Substitutions in a minibinder against a viral tyrosine phosphatase domain protein

The target was a protein from a viral metagenome, annotated as containing a tyrosine-specific protein phosphatase domain. The sequence used may be one domain of the full protein.

Target sequence: MSKIIYTKDKKLYLGDAFDANNEIFLQEKNINTIICVAEDAKITLKNSKITIYNYDLQDTYECNISLYFDEIFNIIHKHDVVLVHCVAGISRSASFVIAYLMKYYELSLKDAFLYVKRKRDRICPNKKFMTYLYEYEFKLFGENSLTYDECINLFYYT

The binder was a helical miniprotein of 77 residues.

Starting sequence: MSERLRKFLEEFKRHPGNFKLEEPEDIELHERNTAANGGRPNFTVKQMQKIFKRAGFEGQEAMDAILEAFDDQKRRQ

The site on the target brought together two stretches of chain. One ran from a strand near the N-terminus into a loop carrying Thr7, Lys8 and Asp9. The other included Tyr104 and Tyr105 on a helix, Glu106 and Leu107 in a loop, and Asp111, Tyr115, Arg118 and Lys119 on the next helix. The starting binder laid its fourth helix across this surface, with its third helix alongside.

Nothing here was measured: every structure and every effect on binding was computed. A script chose the substitutions, and each mutant was built on the running best and compared with it.

1. The first mutant was Q49H/R75Y. Gln49, on the binder's third helix, only grazed the target's Asp111, while Arg75, near the end of the fourth helix, formed a salt bridge with the target's Asp9. Predicted affinity was lower, and the starting design remained the running best. His49 found no stable contact, Tyr75 merely rested against Asp9, and the binder's Asp71 lost its hydrogen bond to the target's Thr7. Giving up the charge pair was a plausible cause, although the two substitutions were not tested separately.

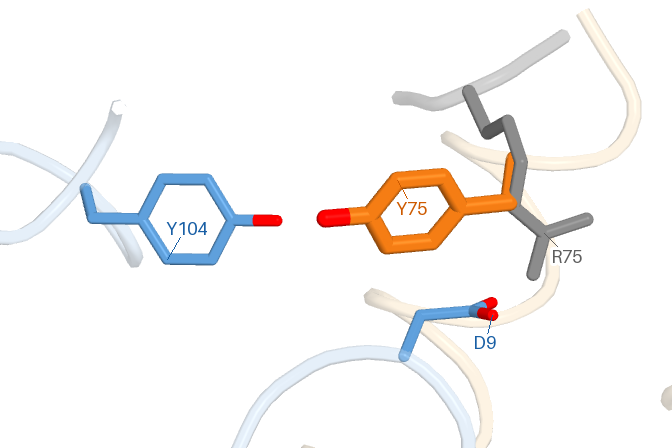
R75Y beside the target's Asp9 and Tyr104, with the old side chain in gray, the new one in orange and target residues in blue. Dashes in these pictures mark polar contacts in a single prediction; the description keeps to bonds found in a majority of the models.

2. Next came E68I on the fourth helix, where the glutamate had only brushed the target's Thr7. This mutant had higher predicted affinity and became the running best. Ile68 packed against Thr7. Threonine offers a methyl group as well as a hydroxyl, so a branched hydrocarbon probably made a better neighbor for it than a flexible, charged side chain that preferred water.

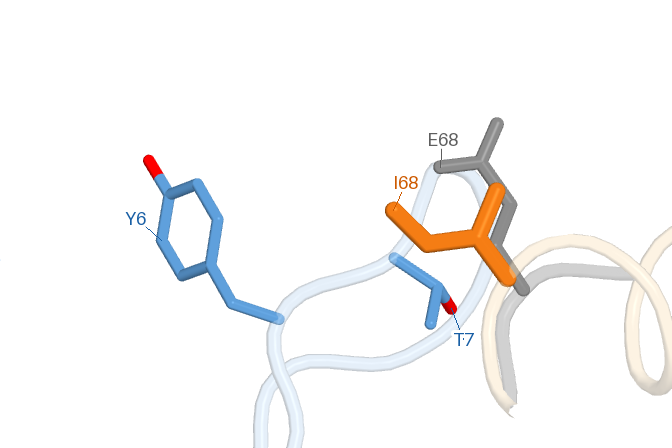
E68I with the target's Tyr6 and Thr7.

3. D64E lengthened an acidic side chain on the fourth helix by one carbon. Asp64 had hydrogen-bonded to the target's Tyr115 and formed a salt bridge with its Lys119. Predicted affinity came out lower, so the aspartate stayed. Glu64 kept the salt bridge but packed on Tyr115 instead of hydrogen-bonding to it. In this version of the binder, the shorter acid seemed better placed to serve both partners.

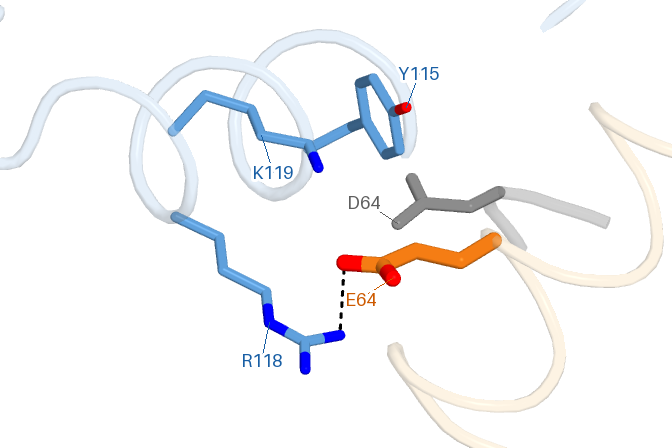
D64E with the target's Tyr115, Arg118 and Lys119.

4. D64K reversed the charge of that same aspartate, the partner of the target's Tyr115 and Lys119. The result was a much lower predicted affinity, and the running best was unchanged. Lys64 hardly reached Tyr115 and had no salt bridge. Farther along the helix, the binder's Phe70 came away from Tyr104 and its Asp71 from Thr7. A positive charge facing the target's Lys119 and nearby Arg118 probably unsettled the way the whole helix sat.

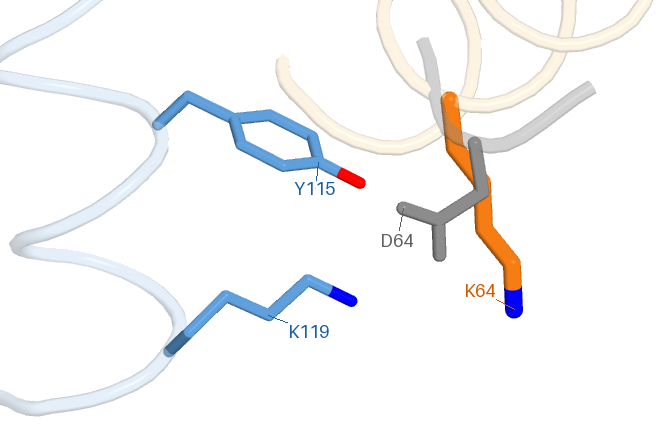
D64K with the target's Tyr115 and Lys119.

5. D64N/F70W replaced the acid that held the target's Tyr115 and Lys119 with an amide, and enlarged Phe70, which packed on the target's Tyr104 and Tyr105 from the same helix. Predicted affinity was far lower, and neither substitution was kept. Asn64 hydrogen-bonded to both Tyr115 and Lys119 but, being neutral, could not form a salt bridge. Trp70 lay against Tyr105 and Glu106, having left Tyr104. The missing charge, the displaced ring or both could have been responsible.

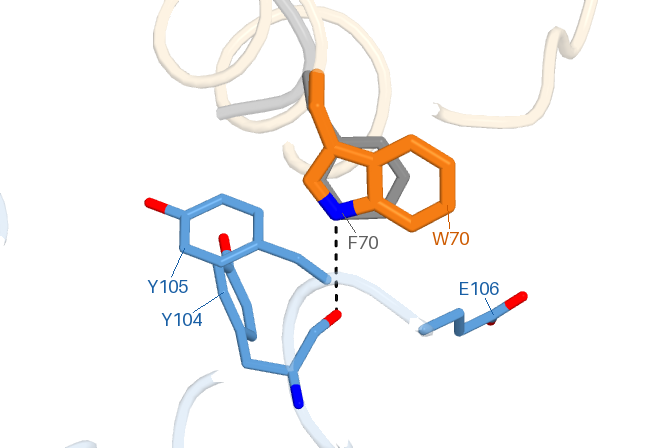
F70W with the target's Tyr104, Tyr105 and Glu106.

6. D71N altered a well-connected residue on the fourth helix. Asp71 hydrogen-bonded to the target's Thr7, Tyr104 and Tyr105, and also packed against Thr7 and Tyr105. The mutant was lower in predicted affinity and was set aside. Asn71 retained the hydrogen bonds to Thr7 and Tyr105 but lost the one to Tyr104, along with the packing on Thr7. A charged carboxylate generally accepts hydrogen bonds more strongly than an amide, which may have mattered among these hydroxyl groups.

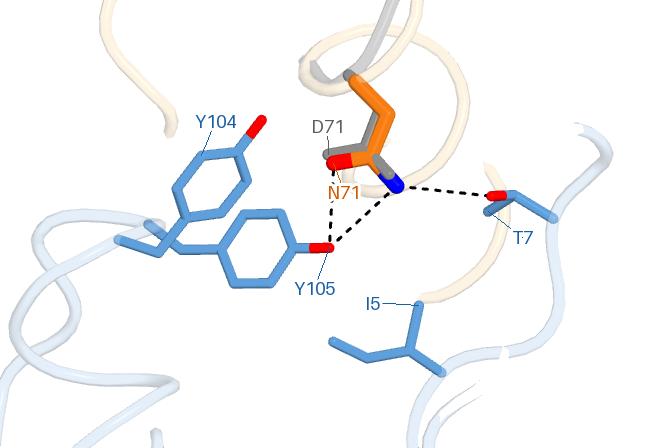
D71N with the target's Ile5, Thr7, Tyr104 and Tyr105.

7. Q60W put a large aromatic ring at the start of the fourth helix, where the glutamine packed on the target's Arg118. Predicted affinity was about the same, and Gln60 was retained. Trp60 also packed on Arg118. Tryptophan can stack favorably with arginine, but here the larger side chain gained no new partner and apparently just did the same job.

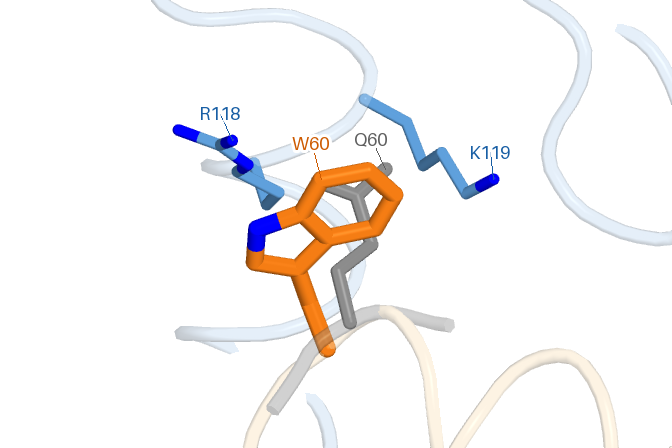
Q60W with the target's Arg118 and Lys119.

8. D71L placed a hydrocarbon where the aspartate had hydrogen-bonded to the target's Thr7, Tyr104 and Tyr105. Predicted affinity fell to a much lower level, leaving the running best as it was. The complex could not be modelled reliably, so no new contacts could be read from it. Leucine resembles aspartate in shape but cannot hydrogen-bond through its side chain, and it would probably have left the target's hydroxyls without a partner.

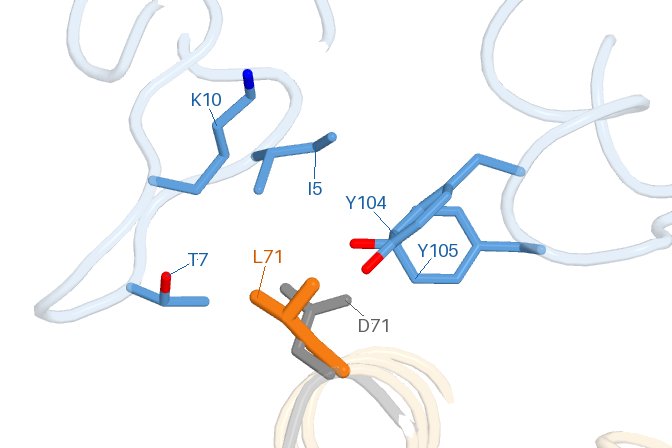
D71L with the target's Ile5, Thr7, Lys10, Tyr104 and Tyr105.

9. L67V/D71L combined that same replacement of the hydrogen-bonding aspartate with a smaller residue one helical turn earlier, where Leu67 packed on the target's Tyr105 and Tyr115. Once more predicted affinity was far lower, and the mutant was dropped. The binder's placement was again too uncertain to interpret. Since D71L alone had already caused a large loss, this mutant said little about valine at position 67.

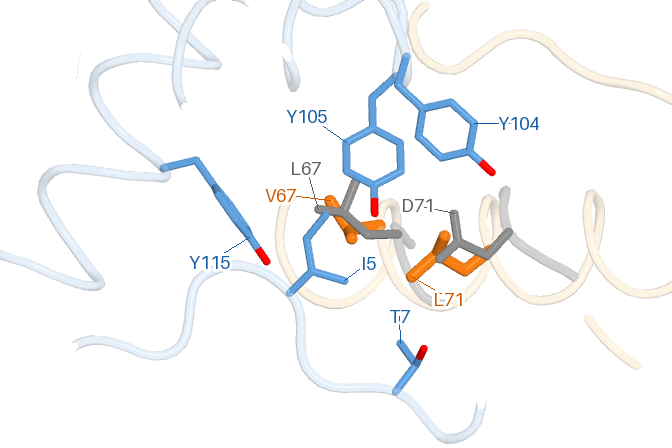
L67V and D71L with the target's Ile5, Thr7, Tyr104, Tyr105 and Tyr115.

10. G59E added a side chain in the loop leading into the fourth helix, where the glycine had no lasting contact with the target. Predicted affinity was essentially unchanged, and the glycine stayed. Glu59 sat near the like charge of the target's Asp111. Meanwhile the binder's Gln49 gained a hydrogen bond to Asp111, and its Gln60 packed on Leu114 and hydrogen-bonded to the backbone of Tyr115. These gains may have offset the repulsion.

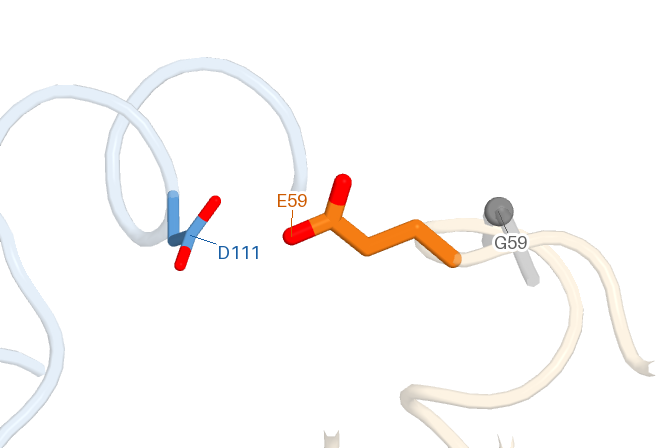
G59E with the target's Asp111, the old binder laid onto the new pose.

11. F70Y added a hydroxyl to the binder ring that packed on the target's Tyr104 and Tyr105. It made no appreciable difference to predicted affinity, so Phe70 remained. Tyr70 packed on the same tyrosines and formed no new hydrogen bond. The ring appeared to supply the useful contact, with the hydroxyl simply tolerated.

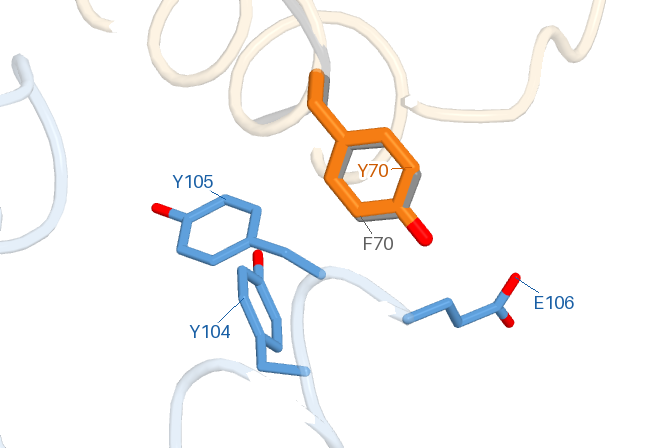
F70Y with the target's Tyr104, Tyr105 and Glu106.

12. V45A/D64S shortened two side chains. Val45, on the third helix, packed on the target's Tyr105 and Leu107, and Asp64 engaged its Tyr115 and Lys119. This pair gave a much lower predicted affinity and was not carried forward. Ala45 scarcely reached either of the valine's partners. Ser64 hydrogen-bonded to Lys119 but lost both the salt bridge and the bond to Tyr115, and the binder's Phe70 slipped off Tyr104. Thinner packing and the missing charge may both have contributed. Every mutant without an acid at position 64 had now fared much worse in the predictions, though only D64K had been tested alone.

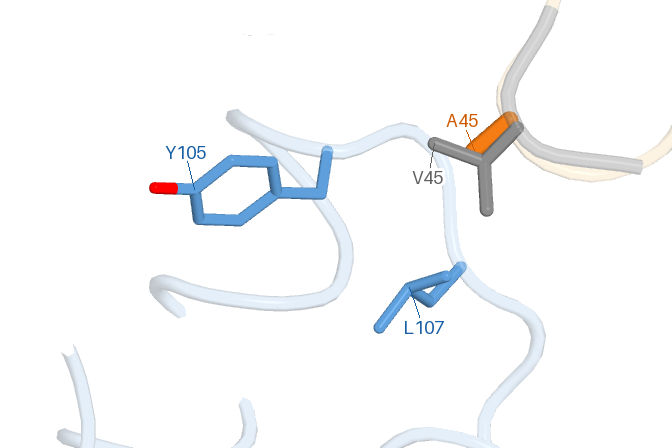
V45A with the target's Tyr105 and Leu107.

13. L67F introduced an aromatic ring in the middle of the fourth helix, where the leucine packed on the target's Tyr105 and Tyr115. Predicted affinity was higher, and this mutant, which also carried E68I, became the running best. Phe67 kept both tyrosine contacts and reached the target's Leu101 and Leu107 as well, while the binder's Val45 gave up its contact with Leu107. The larger ring probably filled a hydrophobic hollow that leucine had only partly occupied.

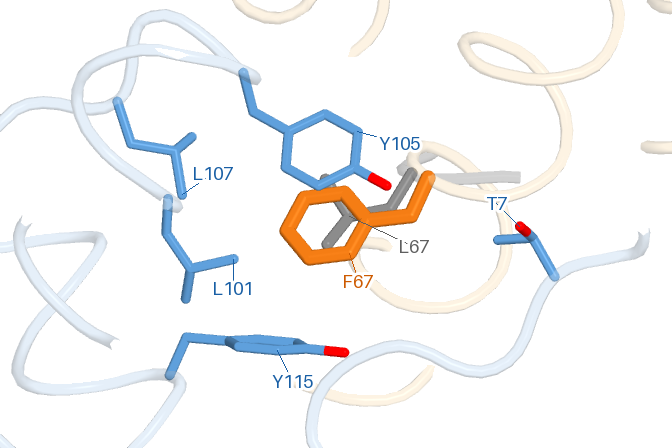
L67F with the target's Thr7, Leu101, Tyr105, Leu107 and Tyr115.

14. I68S exchanged the isoleucine that packed on the target's Thr7 for a small polar residue. Lower predicted affinity followed, and Ile68 was kept. Ser68 made only glancing contact with Thr7. The binder's Arg75 also stopped packing on Lys8, although Val45 regained Leu107. Together with the original glutamate, the serine suggested that position 68 needed nonpolar bulk against Thr7, and that merely removing the charge was not enough.

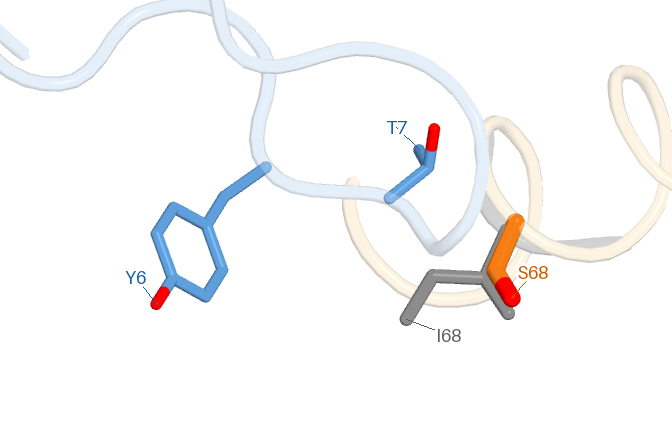
I68S with the target's Tyr6 and Thr7.

15. V45P/D64E changed both helices. Val45 now packed only on the target's Tyr105, and Asp64 still had its hydrogen bond to Tyr115 and salt bridge with Lys119. The mutant showed higher predicted affinity and took over as the running best. Pro45 packed on Tyr105 and Glu106. Nearby, the backbone of the binder's Lys46 hydrogen-bonded to Glu106, and Gln49 bonded to the backbone of Tyr105 and Glu106. Glu64 packed on Tyr115 and kept the salt bridge, as it had before, while Asp71 lost its bond to Tyr104. Proline, which often suits the first turn of a helix, may have seated the third helix more closely. D64E alone had lowered predicted affinity, but that was before Phe67 was present, so the gain could not be assigned to either substitution.

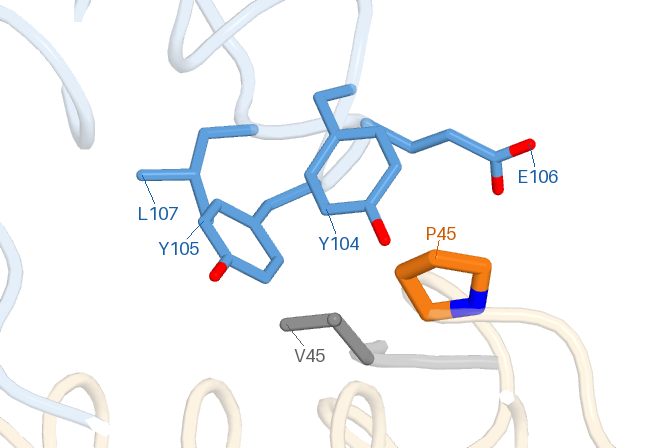
V45P with the target's Tyr104, Tyr105, Glu106 and Leu107.

16. R75E reversed a charge that faced a mixed pair on the target. Arg75 packed on Lys8 and Asp9, forming a salt bridge with the aspartate while lying close to the lysine's positive charge. Predicted affinity was lower, so the arginine stayed. Glu75 made the opposite arrangement, bridging to Lys8 and lying near the negative Asp9, and the binder's Asp71 was no longer close to Asp9. The exchange of charge partners did not by itself explain the loss, but the arginine's packing against this loop was also gone and may have counted.

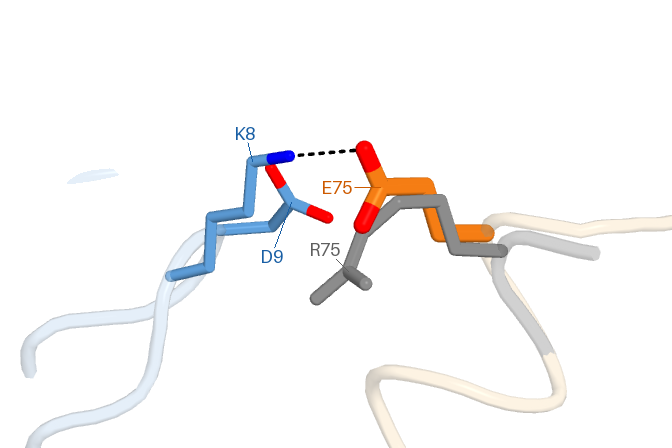
R75E with the target's Lys8 and Asp9.

The best design overall was mutant 15, which carried V45P/D64E/L67F/E68I relative to the start. Its predicted affinity was much higher than that of the starting design, and its interface was modelled with confidence.

Final sequence: MSERLRKFLEEFKRHPGNFKLEEPEDIELHERNTAANGGRPNFTPKQMQKIFKRAGFEGQEAMEAIFIAFDDQKRRQ

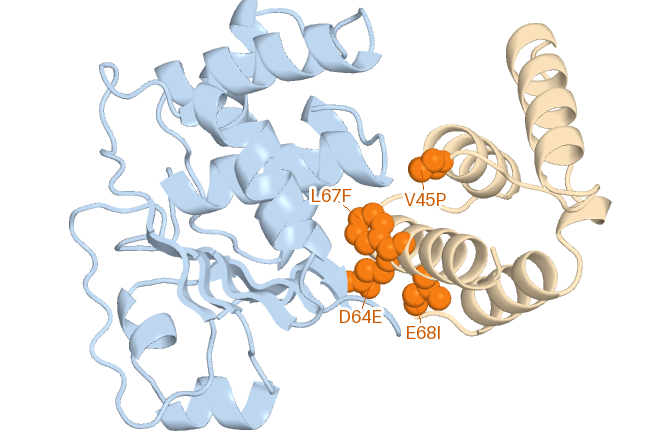
The whole final complex, with the target in pale blue, the binder in pale orange and the side chains that differ from the start as orange spheres.

What the predictions favored against this target was a hydrophobic center with well-matched polar groups on either side. In the center, they preferred phenylalanine at binder position 67, among the target's Leu101, Tyr105, Leu107 and Tyr115, with Met63 packing alongside. Phenylalanine or tyrosine at position 70 covered Tyr104 and Tyr105, and isoleucine at 68 suited Thr7. On one side, they favored an acid at position 64 to meet the target's Lys119, with the better length possibly depending on the rest of the binder. On the other, they favored aspartate at 71 for the hydroxyls of Thr7 and Tyr105, and arginine at 75 for Asp9. Proline at 45, tested only together with Glu64, accompanied new hydrogen bonds from the third helix to the target's Tyr105 and Glu106. Positions 59 and 60 accepted the substitutions tried without benefit.

The predictions argued most strongly against a positive charge at binder position 64 and a hydrophobic replacement for Asp71. They also disfavored an amide at 71, a small polar or acidic residue at 68 and an acid at 75. Neutral residues at 64, alanine at 45, tryptophan at 70 and tyrosine at 75 appeared only in double mutants with lower predicted affinity, so they were grounds for caution whose separate effects remained unknown.